# Reshaping a nanobody against a Bacteroidota CoA-binding protein

An aspartate sits between two tyrosines on a helix of our target, a CoA-binding protein from Bacteroidota. The binder is a 125-residue nanobody, and its starting design has no reliably modelled position on the target. All structures and binding effects here are computed, not measured.

Target sequence: MEKTTLVLGASPKPDRFAYKAVRSLQRRSIPVIAIGRKDYDLEGIKIRKGKPGDIGPVHTVTLFLNPKNQEEYYDYILSLEPARIIFNPGTWNPAFAEIASKQGIQIVNDCMLIMLNNGKF

Starting nanobody: EVQLVESGGGLVQPGGSLRLSCAASGVTSRGYLMGWFRQAPGKGREFVATHTYKNGEDRTNYADSVKGRFTISRDNAGNSVYLQMNSLRAEDTAVYYCLFLERDESGPYPIRLYWGQGTQVTVSS

The predicted pose of the binder on its target:
């Protein structure tokens, strides 16, 4: 089963963890959808802005947004019905995590890059 | 437009009781998860209790700090949820927020989360 992963809060800047997350998923042939502040489509990185409705099934949502900026995405994330949400460092949101867990979504509070490197993704 | 209106907050002495109510209006379907969160000054929003109705099954969940003292209940016909708060303690002082989760297939986001505006509970001797 492919773990199609939505990177929410993606960045085209190579020094950002969200950028590294997209590249790390690509290197491992994990299908990735990236959503960020601006549309960007260059050199194998495609980032879509907003809340596109045509992204297909998503297994994992991995967050690179602080809790305040997550608020506008609650309905979007819940409606995707992912199997898992990963709260990367700086993004932990206990209220949203509790709501999502009651919907049967696995909650992971961990760095996804470390999880990928250790084979725990 | 869905609106959640909390009521029943107030000032009460330690050991006292309050009953919070939350009424959902403007809903397009019956909510399948309703519940209560709370926020004390300077702190994040904390889980209190949820009531889930799914596949003919009711399930309640409580934060450890309120188990045995608080009871969540729900009027499915009116889309209202209640929180009976007994044996109140100073640490229960907070703004209490109702939440409502519905499935509405008519819009682009079929699972929608709503919050109320909050009702203040103050437990003070």
């Amino acid at each position: 089963m492919e773990k199609t992963t939505l990177v929410l809060g993606a960045s085209p800047k190579p020094d950002r963890f969200a950028y590294k997350a997209v590249r790390s998923l690509q290197r491992r042939s994990i299908p990735v959808i990236a959503i960020g502040r601006k549309d960007y489509d260059l050199e194998g990185i495609k980032i879509r802005k907003g809340k596109p409705g045509d992204i297909g099934p998503v297994h994992t949502v991995t967050l690179f947004l602080n809790p305040k900026n997550q608020e506008e995405y609650y309905d979007y994330i819940l409606s995707l019905e992912p199997a898992r949400i990963i709260f990367n460092p700086g993004t932990w949101n206990p209220a949203f995590a509790e709501i999502a867990s009651k919907q049967g979504i696995q909650i992971v509070n961990d760095c996804m890059l470390i999880m990928l490197n250790n084979g725990k993704f | 437009e869905v609106q959640l209106v909390e009521s029943g907050g107030g000032l009460v002495q330690p050991g006292g009781s309050l009953r919070l109510s939350c009424a959902a209006s403007g809903v397009t379907s019956r909510g399948y998860l309703m519940g209560w969160f709370r926020q004390a000054p300077g702190k994040g929003r904390e889980f209190v209790a949820t009531h889930t109705y799914k596949n003919g099954e009711d399930r309640t969940n409580y934060a450890d700090s309120v188990k045995g003292r608080f009871t969540i209940s729900r009027d499915n016909a009116g889309n209202s949820v209640y929180l009976q708060m007994n044996s109140l303690r100073a640490e229960d002082t907070a703004v209490y927020y109702c939440l409502f989760l519905e499935r509405d297939e008519s819009g682009p986001y079929p699972i929608r989360l709503y919050w109320g505006q909050g009702t203040q509970v103050t437990v003070s001797s």

Residues are numbered sequentially along each chain, without an antibody numbering scheme. Every substitution is in the nanobody, and each design is built on and compared with the reference, the best design so far.

Design 1. What do Y109G and L113I do in CDR3? Result: the predicted effect is negative. One removes an aromatic ring and the other rearranges a hydrophobic side chain. Neither version docks convincingly, so contacts cannot explain the difference.

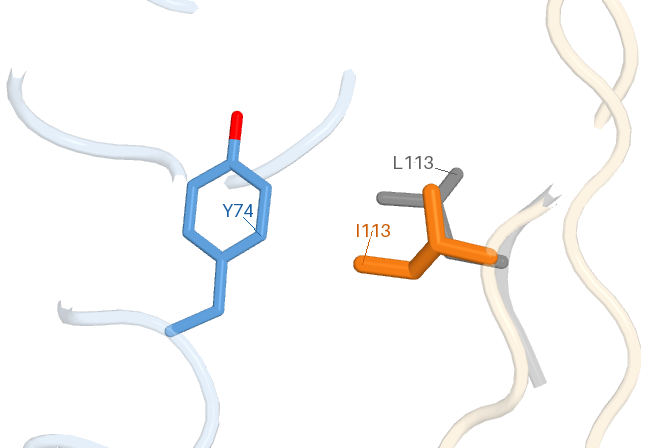
L113I near target Y74, with the old binder overlaid on the new pose; close-ups show old side chains in gray, new ones in orange and target residues in blue. Only one of the repeated predictions is pictured each time, with dashes for its possible hydrogen bonds; the text goes by what most predictions agree on, which may be fewer bonds.

Design 2. How do L101Y and R112H, both in CDR3, fare? Result: the pair comes out behind in the prediction. Two rings replace a leucine and a positive charge, but the placement stays uncertain and offers no explanation.

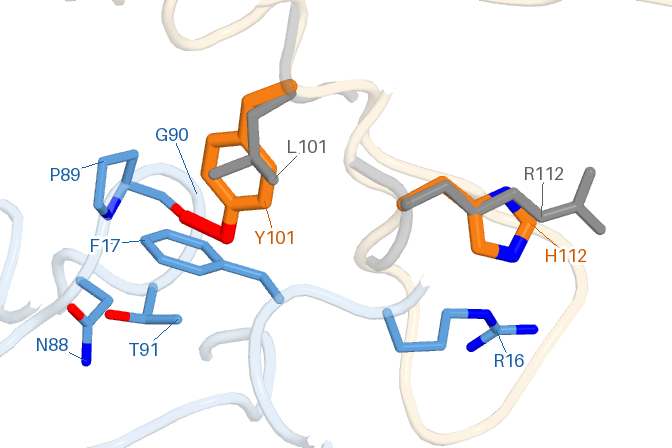
L101Y and R112H near target R16, F17 and N88, with the old binder overlaid on the new pose.

Design 3. What about R112P with L113N? Result: the predicted effect is negative. Proline restricts the CDR3 backbone and asparagine makes a hydrophobic position polar, though again there are no trustworthy contacts to interpret.

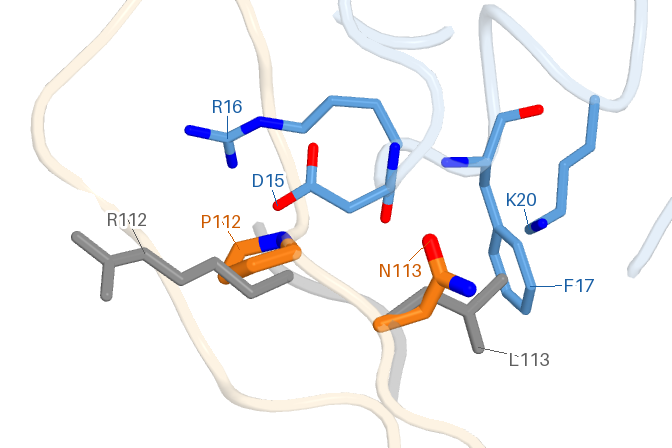
R112P and L113N near target D15, R16, F17 and K20, with the old binder overlaid on the new pose.

Design 4. What happens with Y109S and R112N? Result: this design falls behind in the prediction. Two large CDR3 side chains become small and polar, and the nanobody still finds no settled position. The starting design remains the reference.

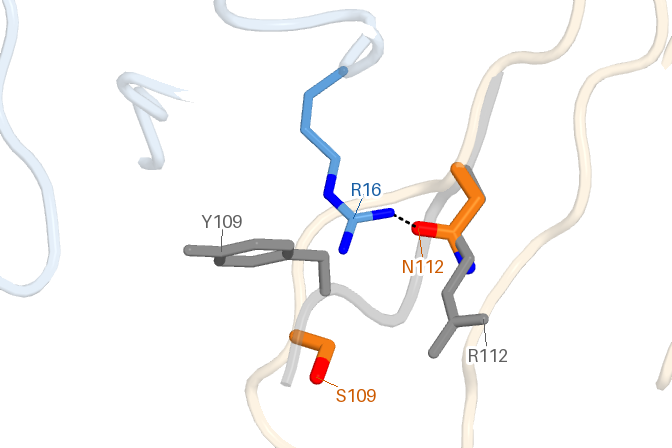
Y109S and R112N near target R16, with the old binder overlaid on the new pose.

Design 5. How does Y32L in CDR1 combine with R112S in CDR3? Result: the design comes out ahead in the prediction and becomes the reference. A defined interface appears, with binder L32 resting against target Q103 and binder S112 just brushing target D75, both on helices. Leucine may fit beside the glutamine more easily than a bulky tyrosine, but this pair alone cannot assign the credit.

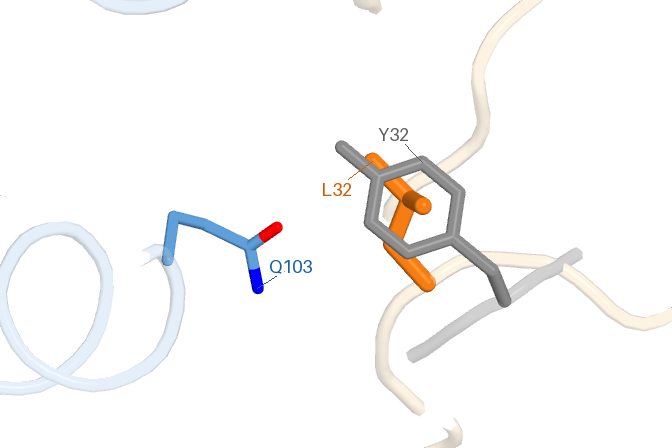
Y32L beside target Q103.

Design 6. What follows from L33H in CDR1 and T52W in CDR2? Result: the predicted effect is strongly negative. In the reference, binder L33 lies against target K102, which binder T52 only grazes. The variant no longer docks reliably. Histidine may be too polar for the lysine's hydrocarbon stem, or tryptophan too large for the space.

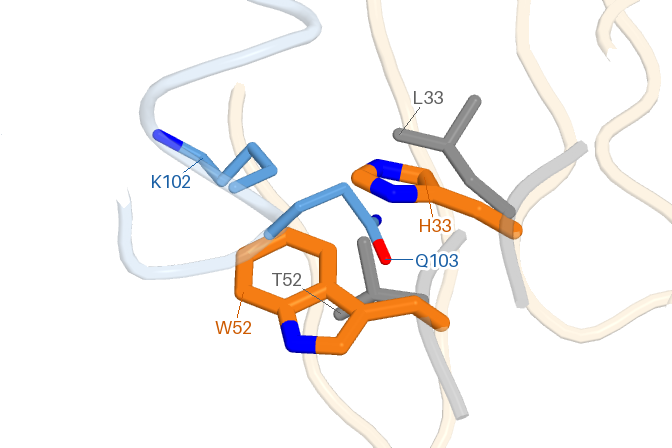
L33H and T52W near target K102 and Q103, overlaid on the reference pose.

Design 7. What do L32G in CDR1 and I111L in CDR3 do? Result: they land far behind in the prediction, and the pose becomes uncertain. Glycine removes the side chain that meets target Q103. Binder I111 had nestled against target L78, S79 and E81, with its backbone hydrogen-bonded to S79, and leucine's different branching may disturb that fit. Either change could be responsible.

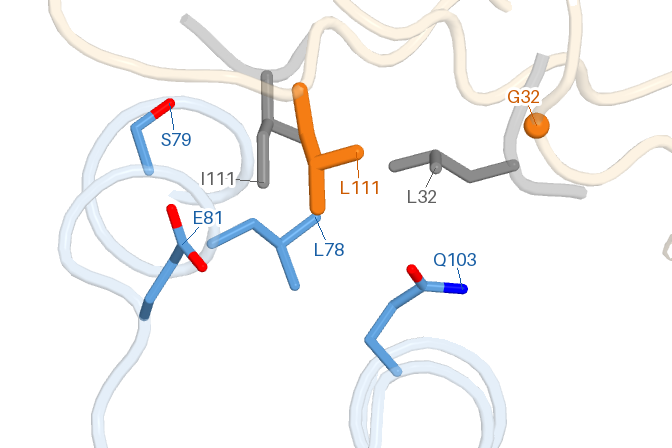
L32G and I111L near target L78, S79, E81 and Q103, overlaid on the reference pose.

Design 8. How do the CDR3 neighbours Y109S and P110Y fare? Result: the predicted effect is negative by a wide margin. Binder Y109 had covered target K51, D75 and Y76, while binder P110 sat against target S79. The variant has no dependable placement. Serine probably cannot replace the ring's broad surface, though the new tyrosine may also interfere.

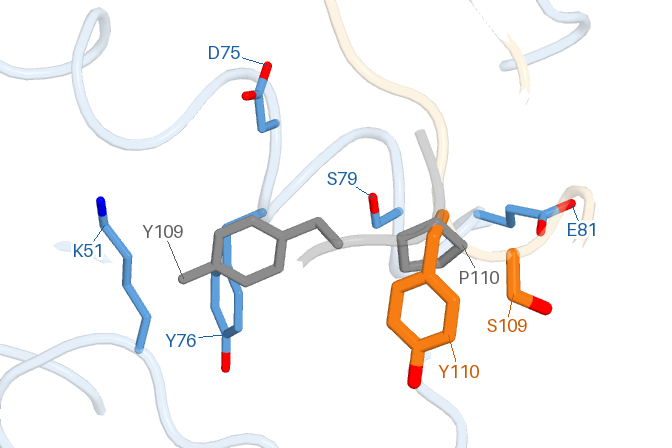
Y109S and P110Y near target K51, D75, Y76 and S79, overlaid on the reference pose.

Design 9. What about L33H together with S112K? Result: the pair comes out far behind in the prediction. Binder L33's contact with target K102 and binder S112's light touch on target D75 give way to an unresolved pose. Lysine could in principle pair with the aspartate, so suspicion falls on the histidine shared with design 6, although it is not tested alone.

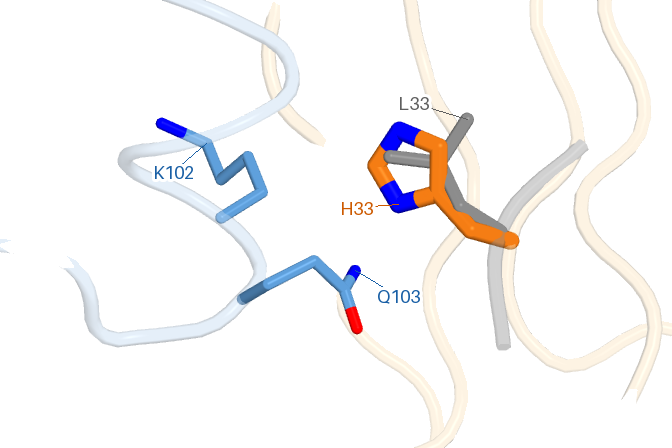
L33H near target K102 and Q103, overlaid on the reference pose.

Design 10. What does the reversal L32Y do by itself? Result: the predicted effect is strongly negative. The leucine contact with target Q103 goes, and so does the defined interface. This isolates half of design 5: R112S is not enough, and the gain depends on leucine at binder position 32, plausibly because of its compact shape.

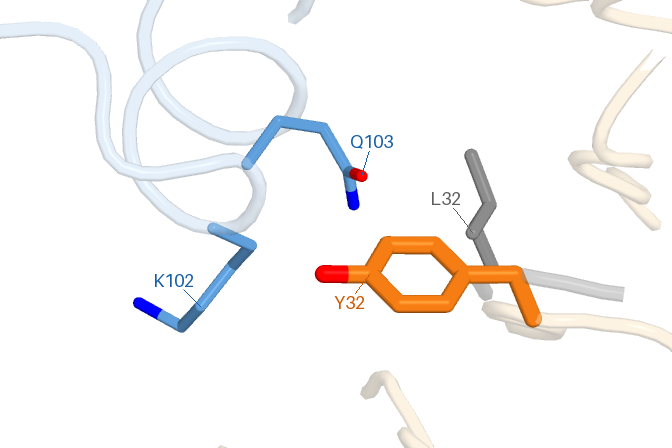
L32Y near target K102 and Q103, overlaid on the reference pose.

Design 11. How does P110R in CDR3 fare alone? Result: it comes out ahead in the prediction and joins the reference. The proline had simply leaned on target S79, whereas the arginine hydrogen-bonds to it through its own backbone. Proline lacks a backbone NH and limits a loop's shape, so replacing it may let CDR3 settle against the helix. The gain comes despite binder Y109 losing contact with target K51.

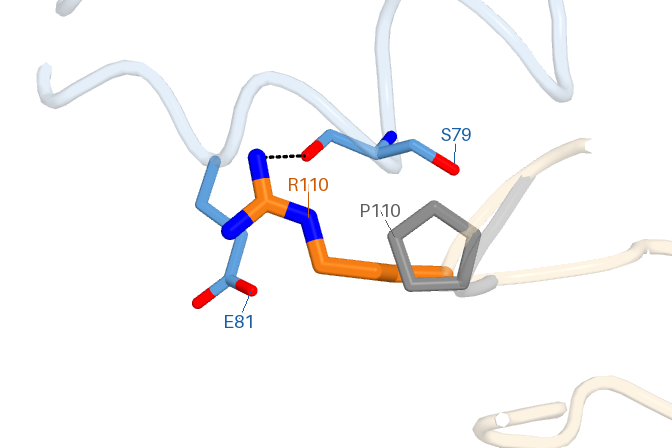
P110R beside target S79 and E81.

Design 12. What is the effect of L101V and E102Y in CDR3? Result: the design drops behind in the prediction. Binder L101 had pressed against target Q103, but the shorter valine only skims target L78, I99 and Q103. Binder position 102 makes no lasting contact as either residue. Binder L113 gains a contact with target L78, while binder L32 loses Q103. Looser packing around that glutamine is a plausible cost.

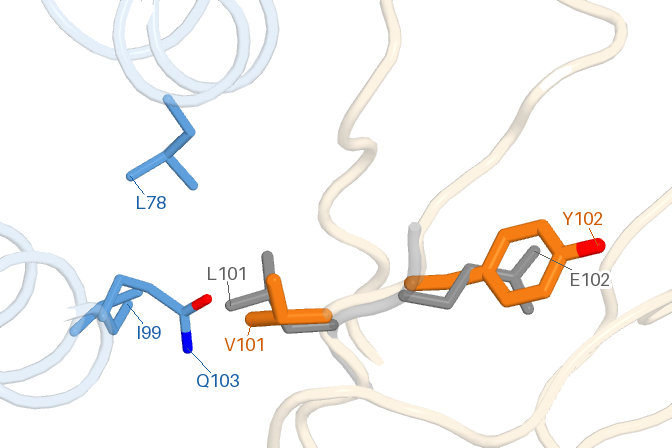
L101V and E102Y near target L78, I99 and Q103.

Design 13. What happens when I111L is paired with L113Y? Result: the predicted effect is sharply negative, with no reliable docking. In the reference, binder I111 fits against target L78 and E81, and binder L113 against target Y74 and I99. Their backbones hydrogen-bond to target S79 and D75, respectively. Reshaping these hydrophobic side chains may dislodge those bonds too, but the two substitutions cannot be separated.

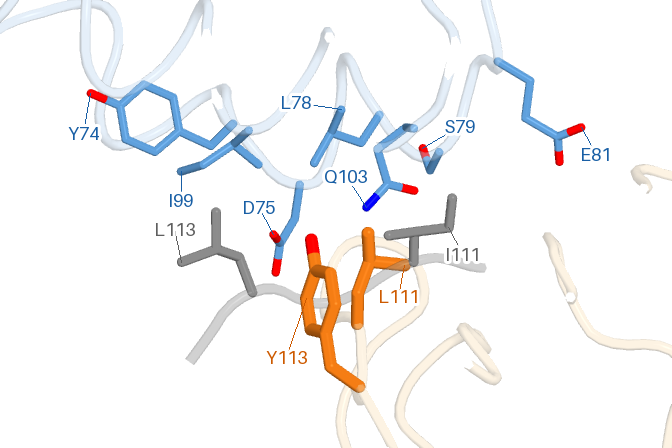
I111L and L113Y near target Y74, D75, L78, S79, E81 and I99.

Design 14. How do P108R and S112R in CDR3 fare? Result: the pair comes out far ahead in the prediction, and both enter the reference. Binder P108 had no persistent contact, while R108 hydrogen-bonds to the backbone of target K51, in a loop. Binder R112 lies along target D75 and forms a salt bridge where serine hardly reached. Arginine's length and charge seem to suit both places, though their shares of the gain are unknown. R112 is also the starting residue, now in a nanobody that docks.

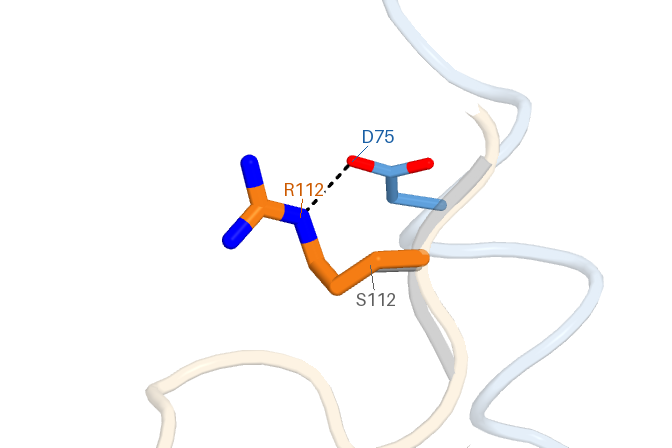
S112R beside target D75.

Design 15. What does L33D do in CDR1? Result: the predicted effect is strongly negative. Binder L33's contact with target K102 is lost along with the defined pose. An aspartate near a lysine looks attractive on paper, but this position seems to need a nonpolar surface against the lysine's stem. That reading also fits both L33H designs.

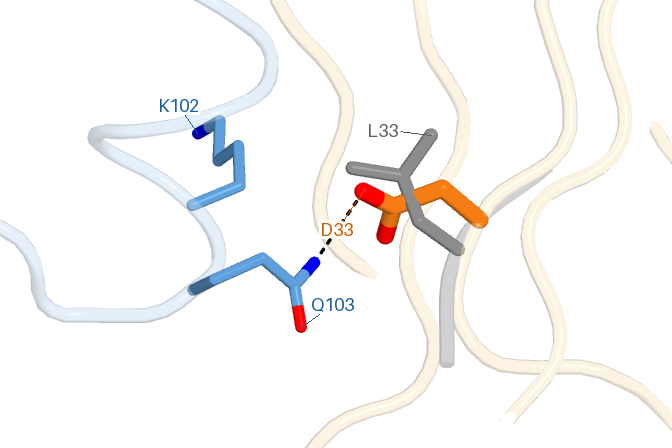
L33D near target K102 and Q103.

Design 16. What about the two reversals L32Y and R110P? Result: together they fall far behind in the prediction, and the placement turns uncertain. Binder L32 had met target Q103. Binder R110, in the current reference, makes two hydrogen bonds with target S79 and a salt bridge with target E81, which proline's side chain cannot supply. Designs 10 and 11 suggest that both reversals cost something.

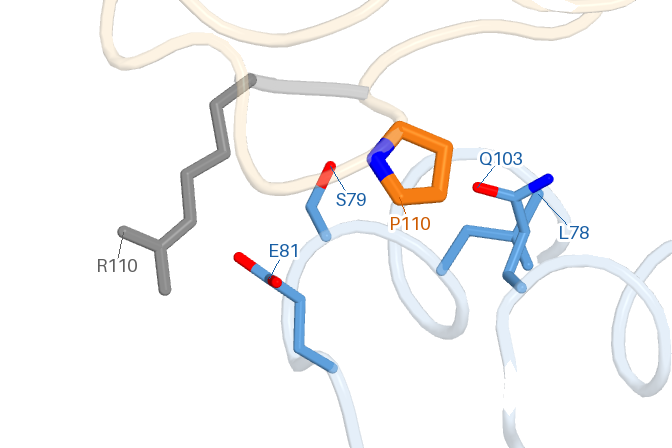
R110P near target L78, S79, E81 and Q103, overlaid on the reference pose.

Design 17. How does L113K in CDR3 fare alone? Result: the predicted effect is large and negative. Binder L113 had tucked against target Y74 and I99, with a backbone hydrogen bond to target D75. With lysine the nanobody has no credible pose, probably because a charge is poorly tolerated in this hydrophobic patch, even with an aspartate nearby.

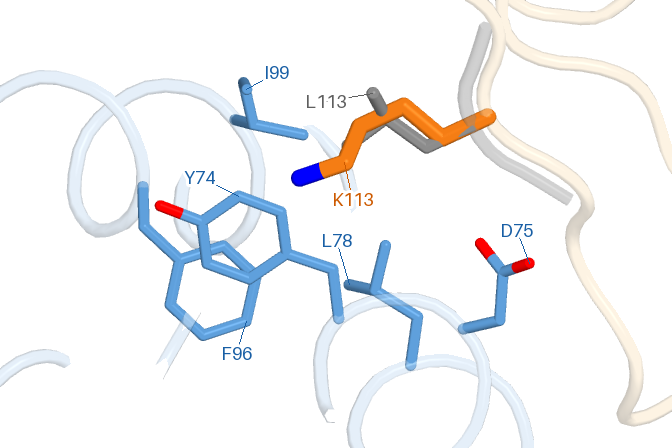
L113K near target Y74, D75, L78, F96 and I99, overlaid on the reference pose.

The best design overall is design 14, which comes out far ahead of the start in the prediction and has a confidently modelled interface. It carries Y32L, P108R and P110R, with position 112 back to its original arginine.

Final nanobody: EVQLVESGGGLVQPGGSLRLSCAASGVTSRGLLMGWFRQAPGKGREFVATHTYKNGEDRTNYADSVKGRFTISRDNAGNSVYLQMNSLRAEDTAVYYCLFLERDESGRYRIRLYWGQGTQVTVSS

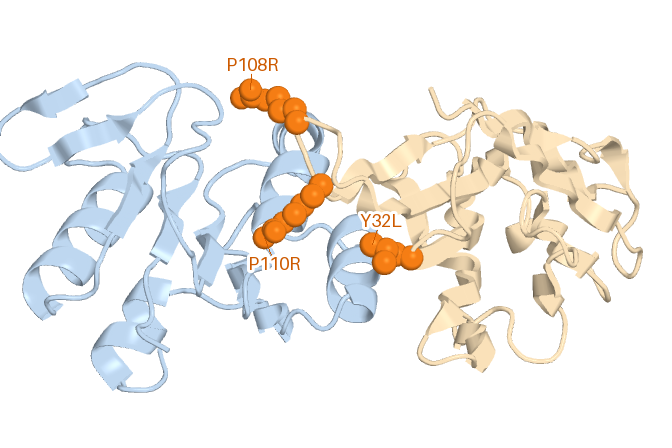
The final complex, with the target in pale blue, the binder in pale orange and side chains that differ from the start as orange spheres.

What does this target want from a binder? Along the target helix bearing D75 and S79, the predictions favor a CDR3 that mixes long, positive side chains with hydrophobic ones. Binder R112 pairs with target D75, binder R103 and R110 pair with target E81, and binder R108 reaches the backbone of target K51. Among them, binder Y109, I111 and L113 cover target Y74, D75, Y76, L78, S79 and I99, while backbone hydrogen bonds from positions 110, 111 and 113 hold the loop to the helix.

On the other target helix, the predictions favor leucines at binder positions 32, 33 and 101, against target K102 and Q103. Binder F37, L99 and W115 also meet target I99, and binder F47 and N61 meet target E98, though none of these five is varied here.

The clearest things to avoid, by these predictions, are tyrosine at binder position 32, aspartate at 33, proline at 110 and lysine at 113. Histidine at 33, valine at 101, serine at 109 and leucine at 111 are suspect, but appear only in pairs. Charge is favored where it can reach a partner while leaving the hydrophobic contacts intact.